The starting design is an 84-residue minibinder that lays two helices across bacterial ribosomal silencing factor RsfS.

Target sequence: MNVEEKAKRCAELAGDYKAEQIVLLNVQGLCSYADYFVICSGRSTRQVQGIADHIEQEMKKHGIRPLGVEGLREGHWVLMDYDDVIVHIFYEPIREIYDLEGLWIDAKTEYLSTVQG

Starting binder: PLSPEVAAEGVDLAYEFAKGAKNSPKAQERAANALSRMAQRIDPEDPEALRVIDQGYERFIRLMESFGDEETARFLREQRRLVQ

Structure prediction before any mutation:
Amino acid sequence: MNVEEKAKRCAELAGDYKAEQIVLLNVQGLCSYADYFVICSGRSTRQVQGIADHIEQEMKKHGIRPLGVEGLREGHWVLMDYDDVIVHIFYEPIREIYDLEGLWIDAKTEYLSTVQG
Amino acid sequence: PLSPEVAAEGVDLAYEFAKGAKNSPKAQERAANALSRMAQRIDPEDPEALRVIDQGYERFIRLMESFGDEETARFLREQRRLVQ
């Protein structure tokens, strides 16, 4: 599974678990440690945890494990490190505070369309 | 713009996220980017919001130095100067 397929699969799996506002960003050339970001939201901290667990379980069936998972216990902001793909799962109000995807709007070298789940 | 209270909540959450990610430079950098993004969203004429963000930078820089993440610490020092 190449990096683009891995990123799209993570986005699809987030959608399977009813994640909202799923955005897939191609950050090649903008970020030194990753090629893609997947950013999405859950309506509750429990749903955020569920989205992360669903992604991890389904990716494991394809032999793909994360290098690390941060923030899962609280469910406010979960980061799943799939090496060249970084998945961000936010509890919706927390995403509004940070607006992380706004950091790359002005760079505009590479954008991907929003993925609806 | 973010109120001082919302900014303080965002600083605390990003700090705790970074603190829990001691062995993940990627997560540390993402937390630093979150703080930098919040700094762009406060009212630059609100002294309480400025104080909250500046104190947030100080806490993060010390945390990154304690982790040995000098690259993220340097980024934070650069961003902190923009708030001053």
């Amino acid at each position: 599974m190449n990096v683009e397929e891995k990123a799209k699969r993570c986005a699809e799996l987030a959608g399977d678990y009813k994640a909202e506002q799923i955005v897939l960003l191609n950050v090649q050339g903008l970020c030194s440690y990753a090629d893609y970001f997947v950013i999405c939201s859950g309506r509750s901290t429990r749903q955020v945890q569920g989205i992360a667990d669903h992604i991890e379980q389904e990716m494991k069936k394809h032999g793909i494990r994360p290098l690390g998972v941060e923030g899962l216990r609280e469910g406010h902001w979960v980061l799943m490190d799939y090496d060249d793909v970084i998945v961000h799962i936010f509890y919706e109000p927390i995403r509004e505070i940070y607006d992380l995807e706004g950091l790359w709007i002005d760079a505009k070298t590479e954008y991907l369309s929003t993925v609806q789940g | 713009p973010l109120s001082p209270e919302v900014a303080a909540e965002g600083v605390d959450l990003a700090y705790e996220f970074a603190k829990g990610a001691k062995n993940s430079p990627k997560a540390q950098e993402r937390a630093a980017n979150a703080l930098s993004r919040m700094a762009q969203r406060i009212d630059p004429e609100d002294p309480e919001a400025l104080r909250v963000i500046d104190q947030g930078y100080e806490r993060f820089i010390r945390l990154m130095e304690s982790f040995g993440d000098e690259e993220t610490a340097r980024f934070l020092r650069e961003q902190r100067r923009l708030v001053q």

The binder's first helix rests on target Trp77, Leu79, Ile94, Ile97 and Tyr98, while its second reaches from target Tyr33 and Asp81 to Asp99. All structures and outcomes here are computed, not measured. Each design is compared with the baseline, the best so far. Swapped residues belong to the binder, and their contact partners to the target.

What follows from L13F, A14I and E29H, where Leu13 touches His76 and Ile94, Ala14 meets Tyr98, and Glu29 meets Tyr33?

Prediction: This design scores below the baseline. The model cannot place it reliably, so contacts offer no explanation.

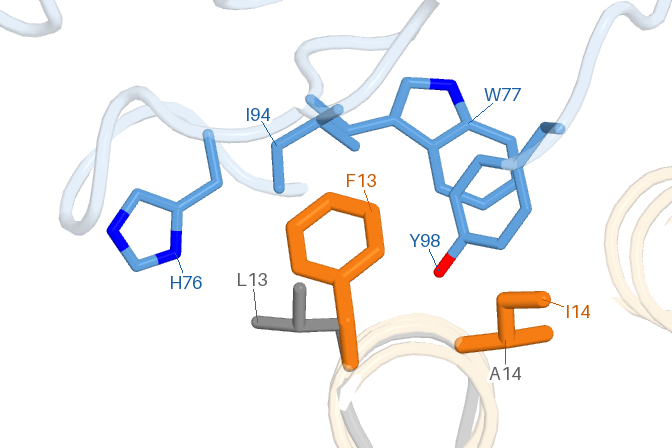
L13F and A14I overlaid on the earlier pose near target His76, Ile94 and Tyr98, with old side chains gray, new ones orange and target residues blue. Throughout, dashed lines are the polar contacts of just the one model drawn; the description keeps to bonds found in a majority of the models.

What about G10R, K26R and R30I? Gly10's backbone hydrogen-bonds to Tyr98, Lys26 pairs with Asp81, and Arg30 contacts Tyr33, Phe37, Trp77, Leu79 and His88.

Prediction: Predicted binding is much stronger, and all three swaps enter the baseline. In a shifted pose, Arg10 forms a salt bridge with Asp99, Arg26 adds a hydrogen bond to Tyr33's backbone, and Ile30 lies against Tyr33 and Leu79. Removing a long, positive side chain from a largely aromatic patch may help, though no swap is isolated.

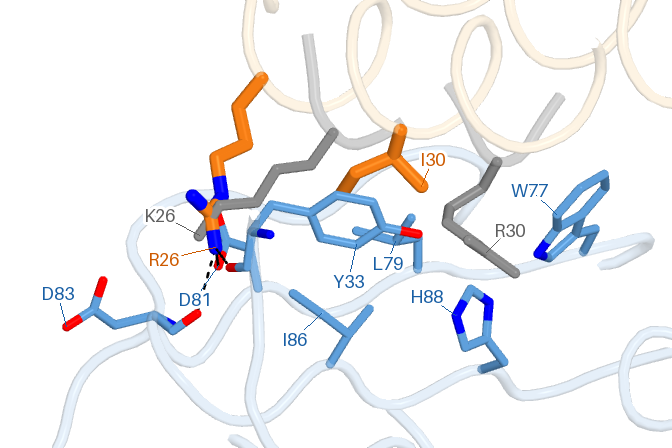
K26R and R30I with target Tyr33, Leu79 and Asp81.

How do N33L and A34V fare, with Asn33 against Tyr33 and Ala34 grazing Tyr98 and Leu103?

Prediction: The pair is predicted to be very damaging. Both new residues reach Trp104, but binder Ile30 loses Tyr33, suggesting that the helix sits less well.

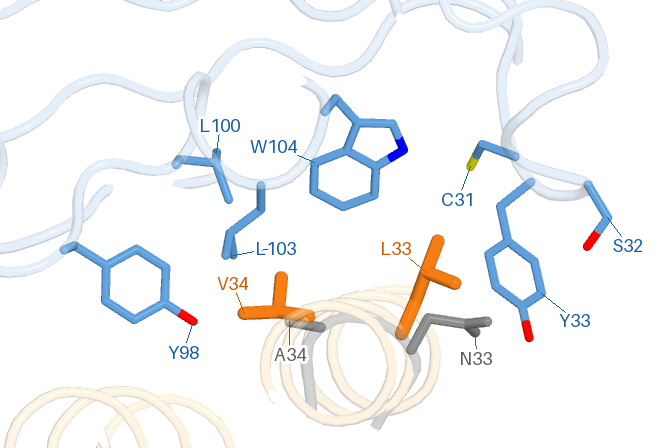
N33L and A34V with target Tyr33, Tyr98 and Trp104.

What if N33L comes with E29M? Asn33 touches Tyr33, and Glu29 skims Ser32 and Tyr33.

Prediction: The design scores far below the baseline. Met29 meets Tyr33, but Leu33 hardly reaches the target. Both designs with Leu33 suffer, perhaps because this position prefers a polar residue.

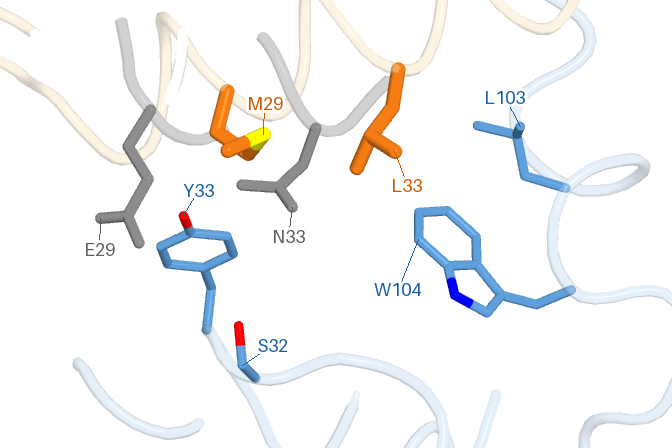
E29M and N33L with target Ser32, Tyr33 and Trp104.

Where do L13W and R26K lead? Leu13 sits on Ile94, Ile97 and Tyr98, and Arg26 contacts Tyr33, Asp81 and Asp83.

Prediction: Modelled binding is much weaker. Lys26 pairs with both aspartates, while Trp13 trades Ile97 and Tyr98 for His76. Its large ring may fit poorly there.

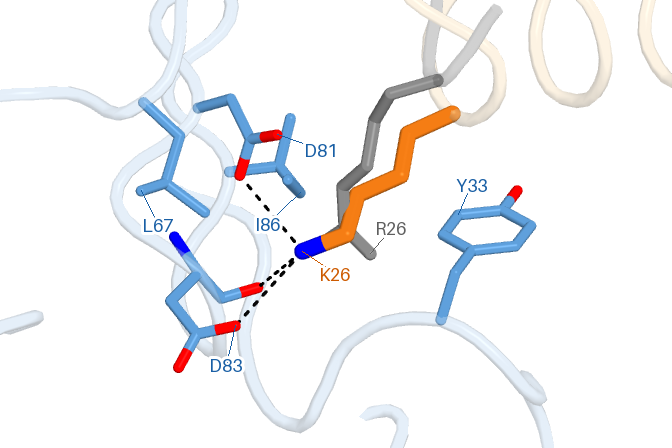
R26K with target Tyr33, Asp81 and Asp83.

And R26K with I30L, where Arg26 pairs with Asp81 and Ile30 touches Tyr33 and Leu79?

Prediction: By the model, this design is far less likely to bind. Lys26 keeps arginine's partners, but Leu30 moves to Phe37 and Trp77, hinting that shape matters even between equally sized nonpolar residues.

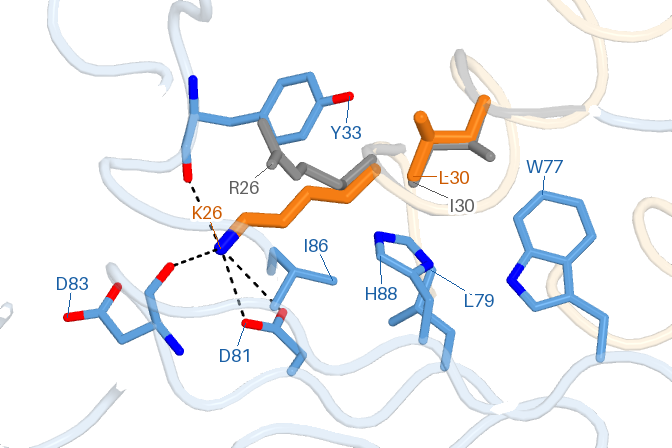
R26K and I30L near target Tyr33, Trp77 and Asp81, with the old binder overlaid on the new pose.

What do R37V and M38I do? Arg37 contacts Leu103, Trp104 and Asp106, and Met38 rests on Tyr98 and Leu103.

Prediction: They are predicted to be highly damaging, and no dependable pose emerges. Valine cannot reproduce arginine's salt bridge or side-chain hydrogen bond, a plausible cost.

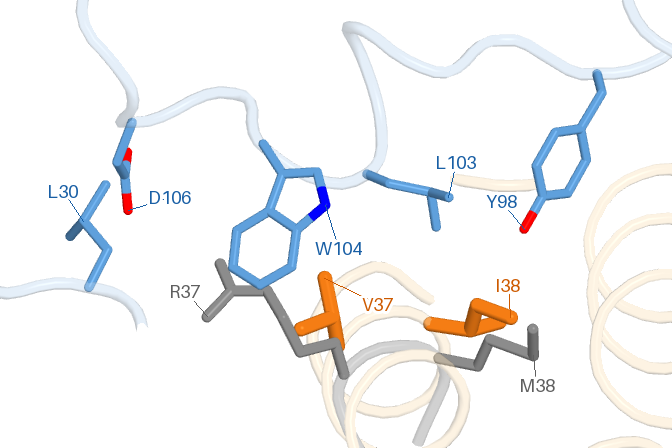
R37V and M38I with target Tyr98, Leu103 and Asp106.

How about A27H and R37M, with Ala27 against Glu70 and Arg37 paired with Asp106?

Prediction: Predicted binding is far weaker, and the placement is uncertain. Methionine keeps much of arginine's length, so the missing charge may matter, although His27 could also contribute.

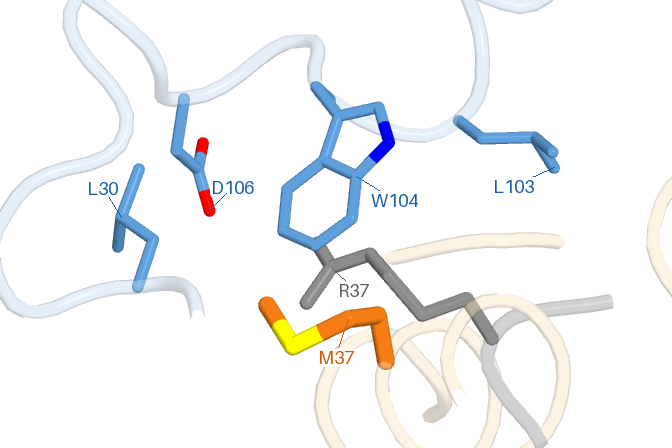
R37M with target Leu103, Trp104 and Asp106.

What happens with L13I and A27R, where Leu13 touches Ile94, Ile97 and Tyr98, and Ala27 touches Glu70?

Prediction: The result scores far below the baseline. Without a trustworthy pose, the cause stays open.

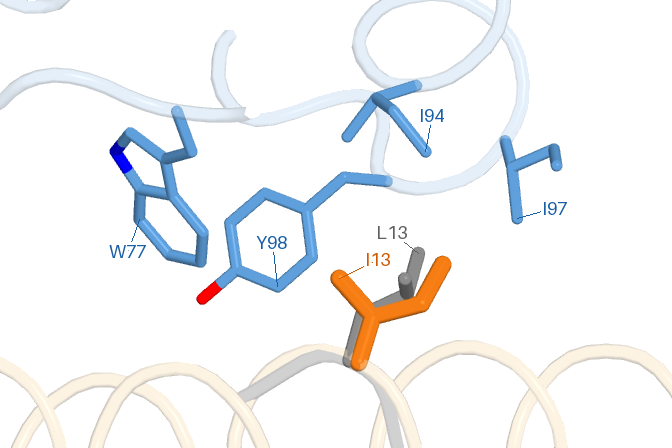
L13I overlaid on the earlier pose near target Ile94, Ile97 and Tyr98.

How does the target take E9M and I30W? Glu9 leans on Ile97, and Ile30 on Tyr33 and Leu79.

Prediction: The model finds binding much less likely and settles on no clear arrangement. Tryptophan may be too bulky at position 30.

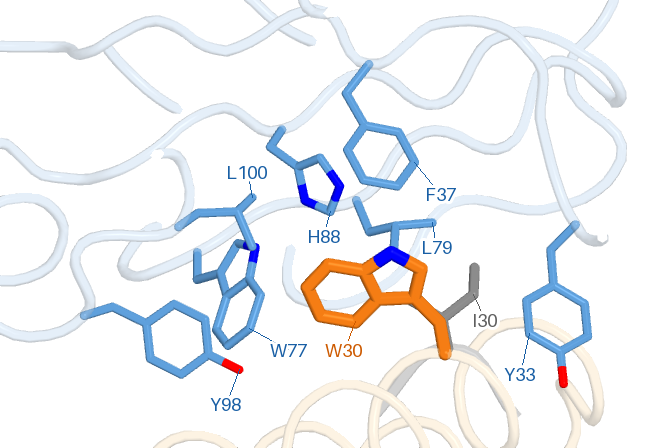
I30W with target Tyr33, Trp77 and Leu79.

What of R10Y, L13M and A21H? Arg10 pairs with Asp99, Leu13 covers the Ile94 patch, and Ala21 meets Glu70 from a loop.

Prediction: Expected binding is much weaker. Tyrosine cannot keep the salt bridge, but no reliable structure shows which swap matters.

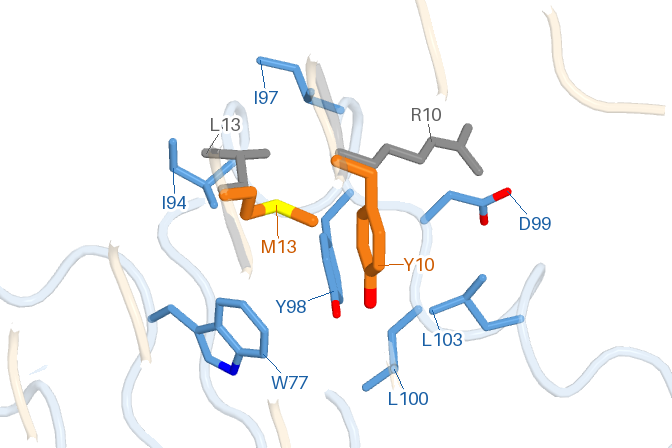
R10Y and L13M overlaid on the earlier pose near target Ile94, Tyr98 and Asp99.

What if the binder's loop takes A21L and S24R? Ala21 and Ser24 both touch Glu70, the serine with a hydrogen bond.

Prediction: These swaps are predicted to be severely damaging. The pose is unresolved, but the loop may need small residues more than a charge complementing Glu70.

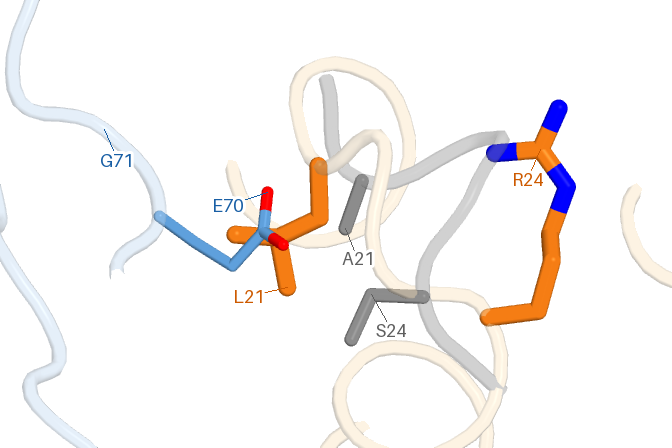
A21L and S24R overlaid on the earlier pose near target Glu70 and Gly71.

How do A14I and F17Y compare? Ala14 brushes Trp77 and Tyr98, while Phe17 lies on Glu70, Trp77 and Leu79.

Prediction: This design scores far below the baseline. Tyr17 keeps those partners and Ile14 presses on Tyr98, but binder Met38 loses Tyr98 and Leu103. Bulk at position 14 may hold the neighboring helix away.

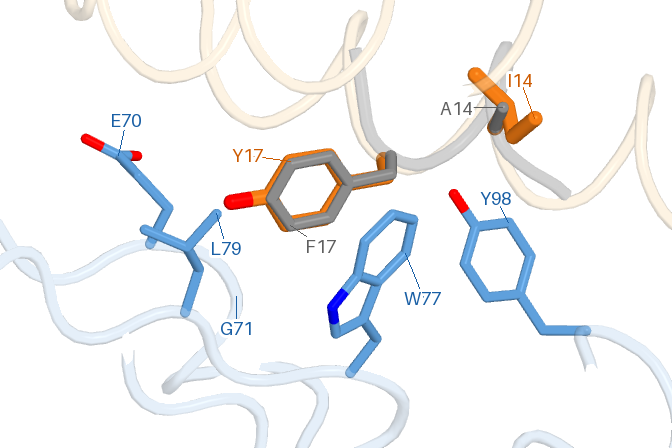
A14I and F17Y with target Glu70, Trp77 and Tyr98.

What comes of R10V, A21E and I30M, where Arg10 pairs with Asp99, Ala21 touches Glu70, and Ile30 touches Tyr33 and Leu79?

Prediction: Binding is far less likely by the model, which finds no convincing pose. Repulsion between binder Glu21 and target Glu70 is one possibility.

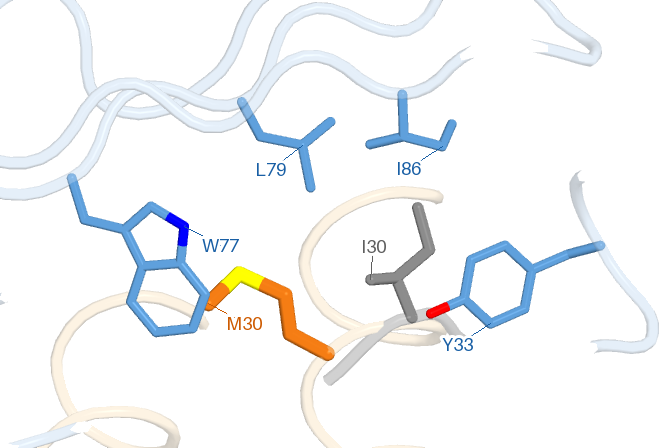
I30M overlaid on the earlier pose near target Tyr33 and Leu79.

What about R26K with I30E? Arg26 contacts Tyr33, Asp81 and Asp83, and Ile30 rests on Tyr33 and Leu79.

Prediction: The pair is predicted to be advantageous and joins the baseline. The pose shifts, and Glu30 hydrogen-bonds to Tyr33 and His88 while touching Phe37 and Leu79. Lys26 forms salt bridges with Asp81 and Asp83. Since R26K with Leu30 scores poorly, glutamate makes the difference, probably by satisfying the patch's polar groups.

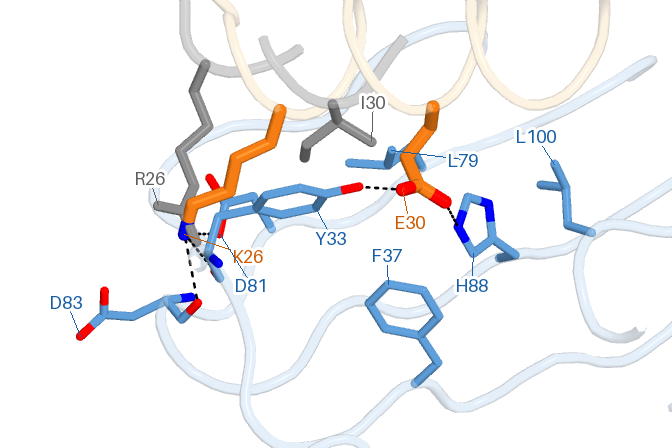
R26K and I30E with target Tyr33, Asp81, Asp83 and His88.

What do R10G and L13Q bring? Arg10 now touches Ile97 and Tyr98, and Leu13 touches His76, Ile94 and Tyr98.

Prediction: Predicted binding is stronger, making this the baseline. Gly10 keeps the backbone hydrogen bond to Tyr98, Gln13 hydrogen-bonds to His76, and binder Val6 and Arg41 gain contact with Ile97 and Asp99, respectively. Glycine may let the helix settle closer while glutamine gives histidine a polar partner.

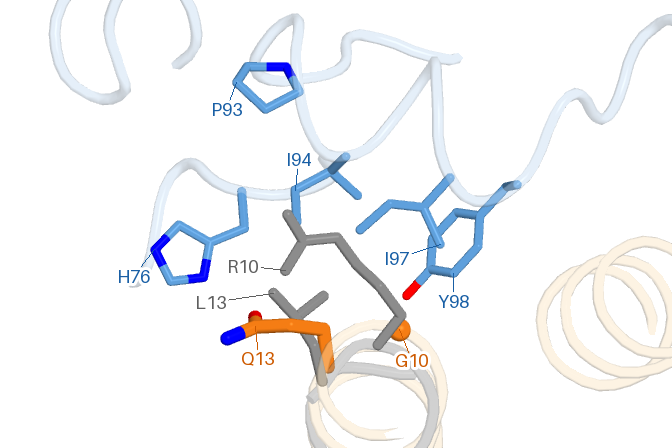
R10G and L13Q with target His76, Ile97 and Tyr98.

How do K26R and A34L fare, with Lys26 bridging Asp81 and Asp83, and Ala34 against Trp77 and Tyr98?

Prediction: The design scores below the baseline. Leu34 adds Phe90 and Leu100, while Arg26 lacks the Asp83 salt bridge. That loss, or crowding at position 34, may outweigh the extra contact.

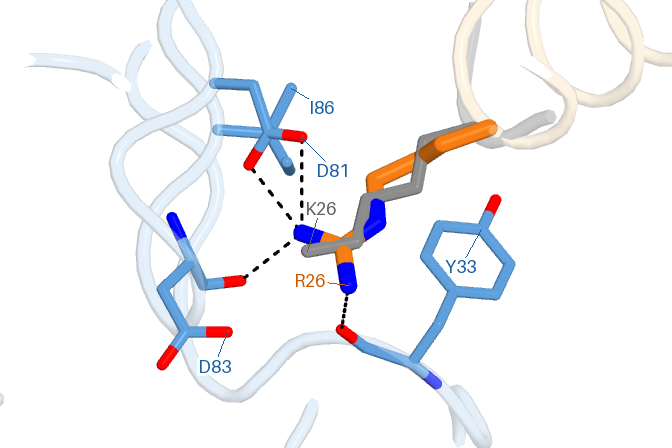
K26R with target Tyr33, Asp81 and Asp83.

What follows from L2Y and G10F, where Leu2 just reaches Ile97 and Gly10's backbone bonds to Tyr98?

Prediction: Modelled binding is weaker. Tyr2 hydrogen-bonds to Ile97's backbone and Phe10 covers Ile94, Ile97 and Tyr98, but binder Val6 loses Ile97. The rings may displace an already good fit.

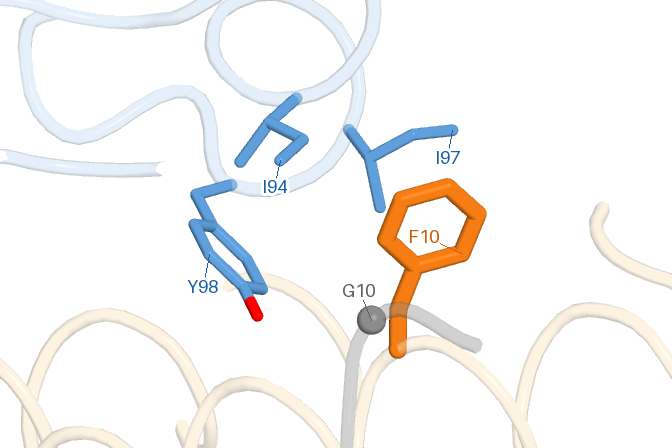
G10F with target Ile94, Ile97 and Tyr98.

The best design overall is the baseline reached with R10G and L13Q: PLSPEVAAEGVDQAYEFAKGAKNSPKAQEEAANALSRMAQRIDPEDPEALRVIDQGYERFIRLMESFGDEETARFLREQRRLVQ

It scores far above the start, with a confidently predicted interface. Positions 10 and 26 are back to their original residues, leaving L13Q and R30E as the net swaps.

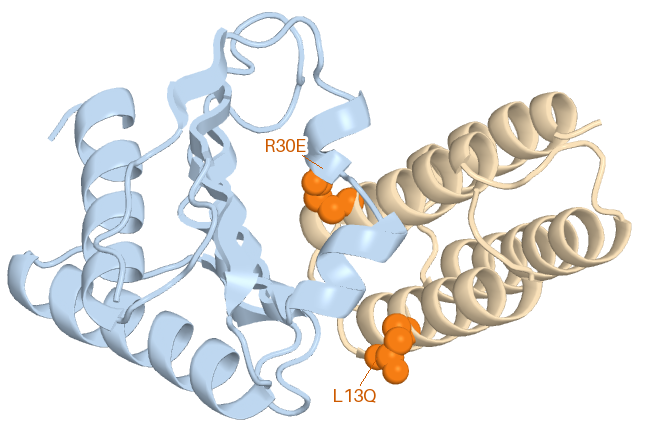
The final complex, with the target pale blue, the binder pale orange and side chains that differ from the start as orange spheres.

The predictions favor a binder that matches the polar groups around this target's hydrophobic surface: glutamate at 30 for target Tyr33 and His88, glutamine at 13 for His76, lysine at 26 for Asp81 and Asp83, and arginines at 37 and 41 around Asp99. Binder Phe17 and Met38 supply nonpolar contact with target Trp77 and Tyr98, respectively, and binder Asn33 hydrogen-bonds to target Tyr33.

They also favor small residues at binder positions 14, 21, 24, 27 and 34, and glycine at 10 alongside Gln13. Although these swaps come in combinations, the predictions argue against aromatic rings at 10, 13 or 30, leucine at 33, and giving up Arg37.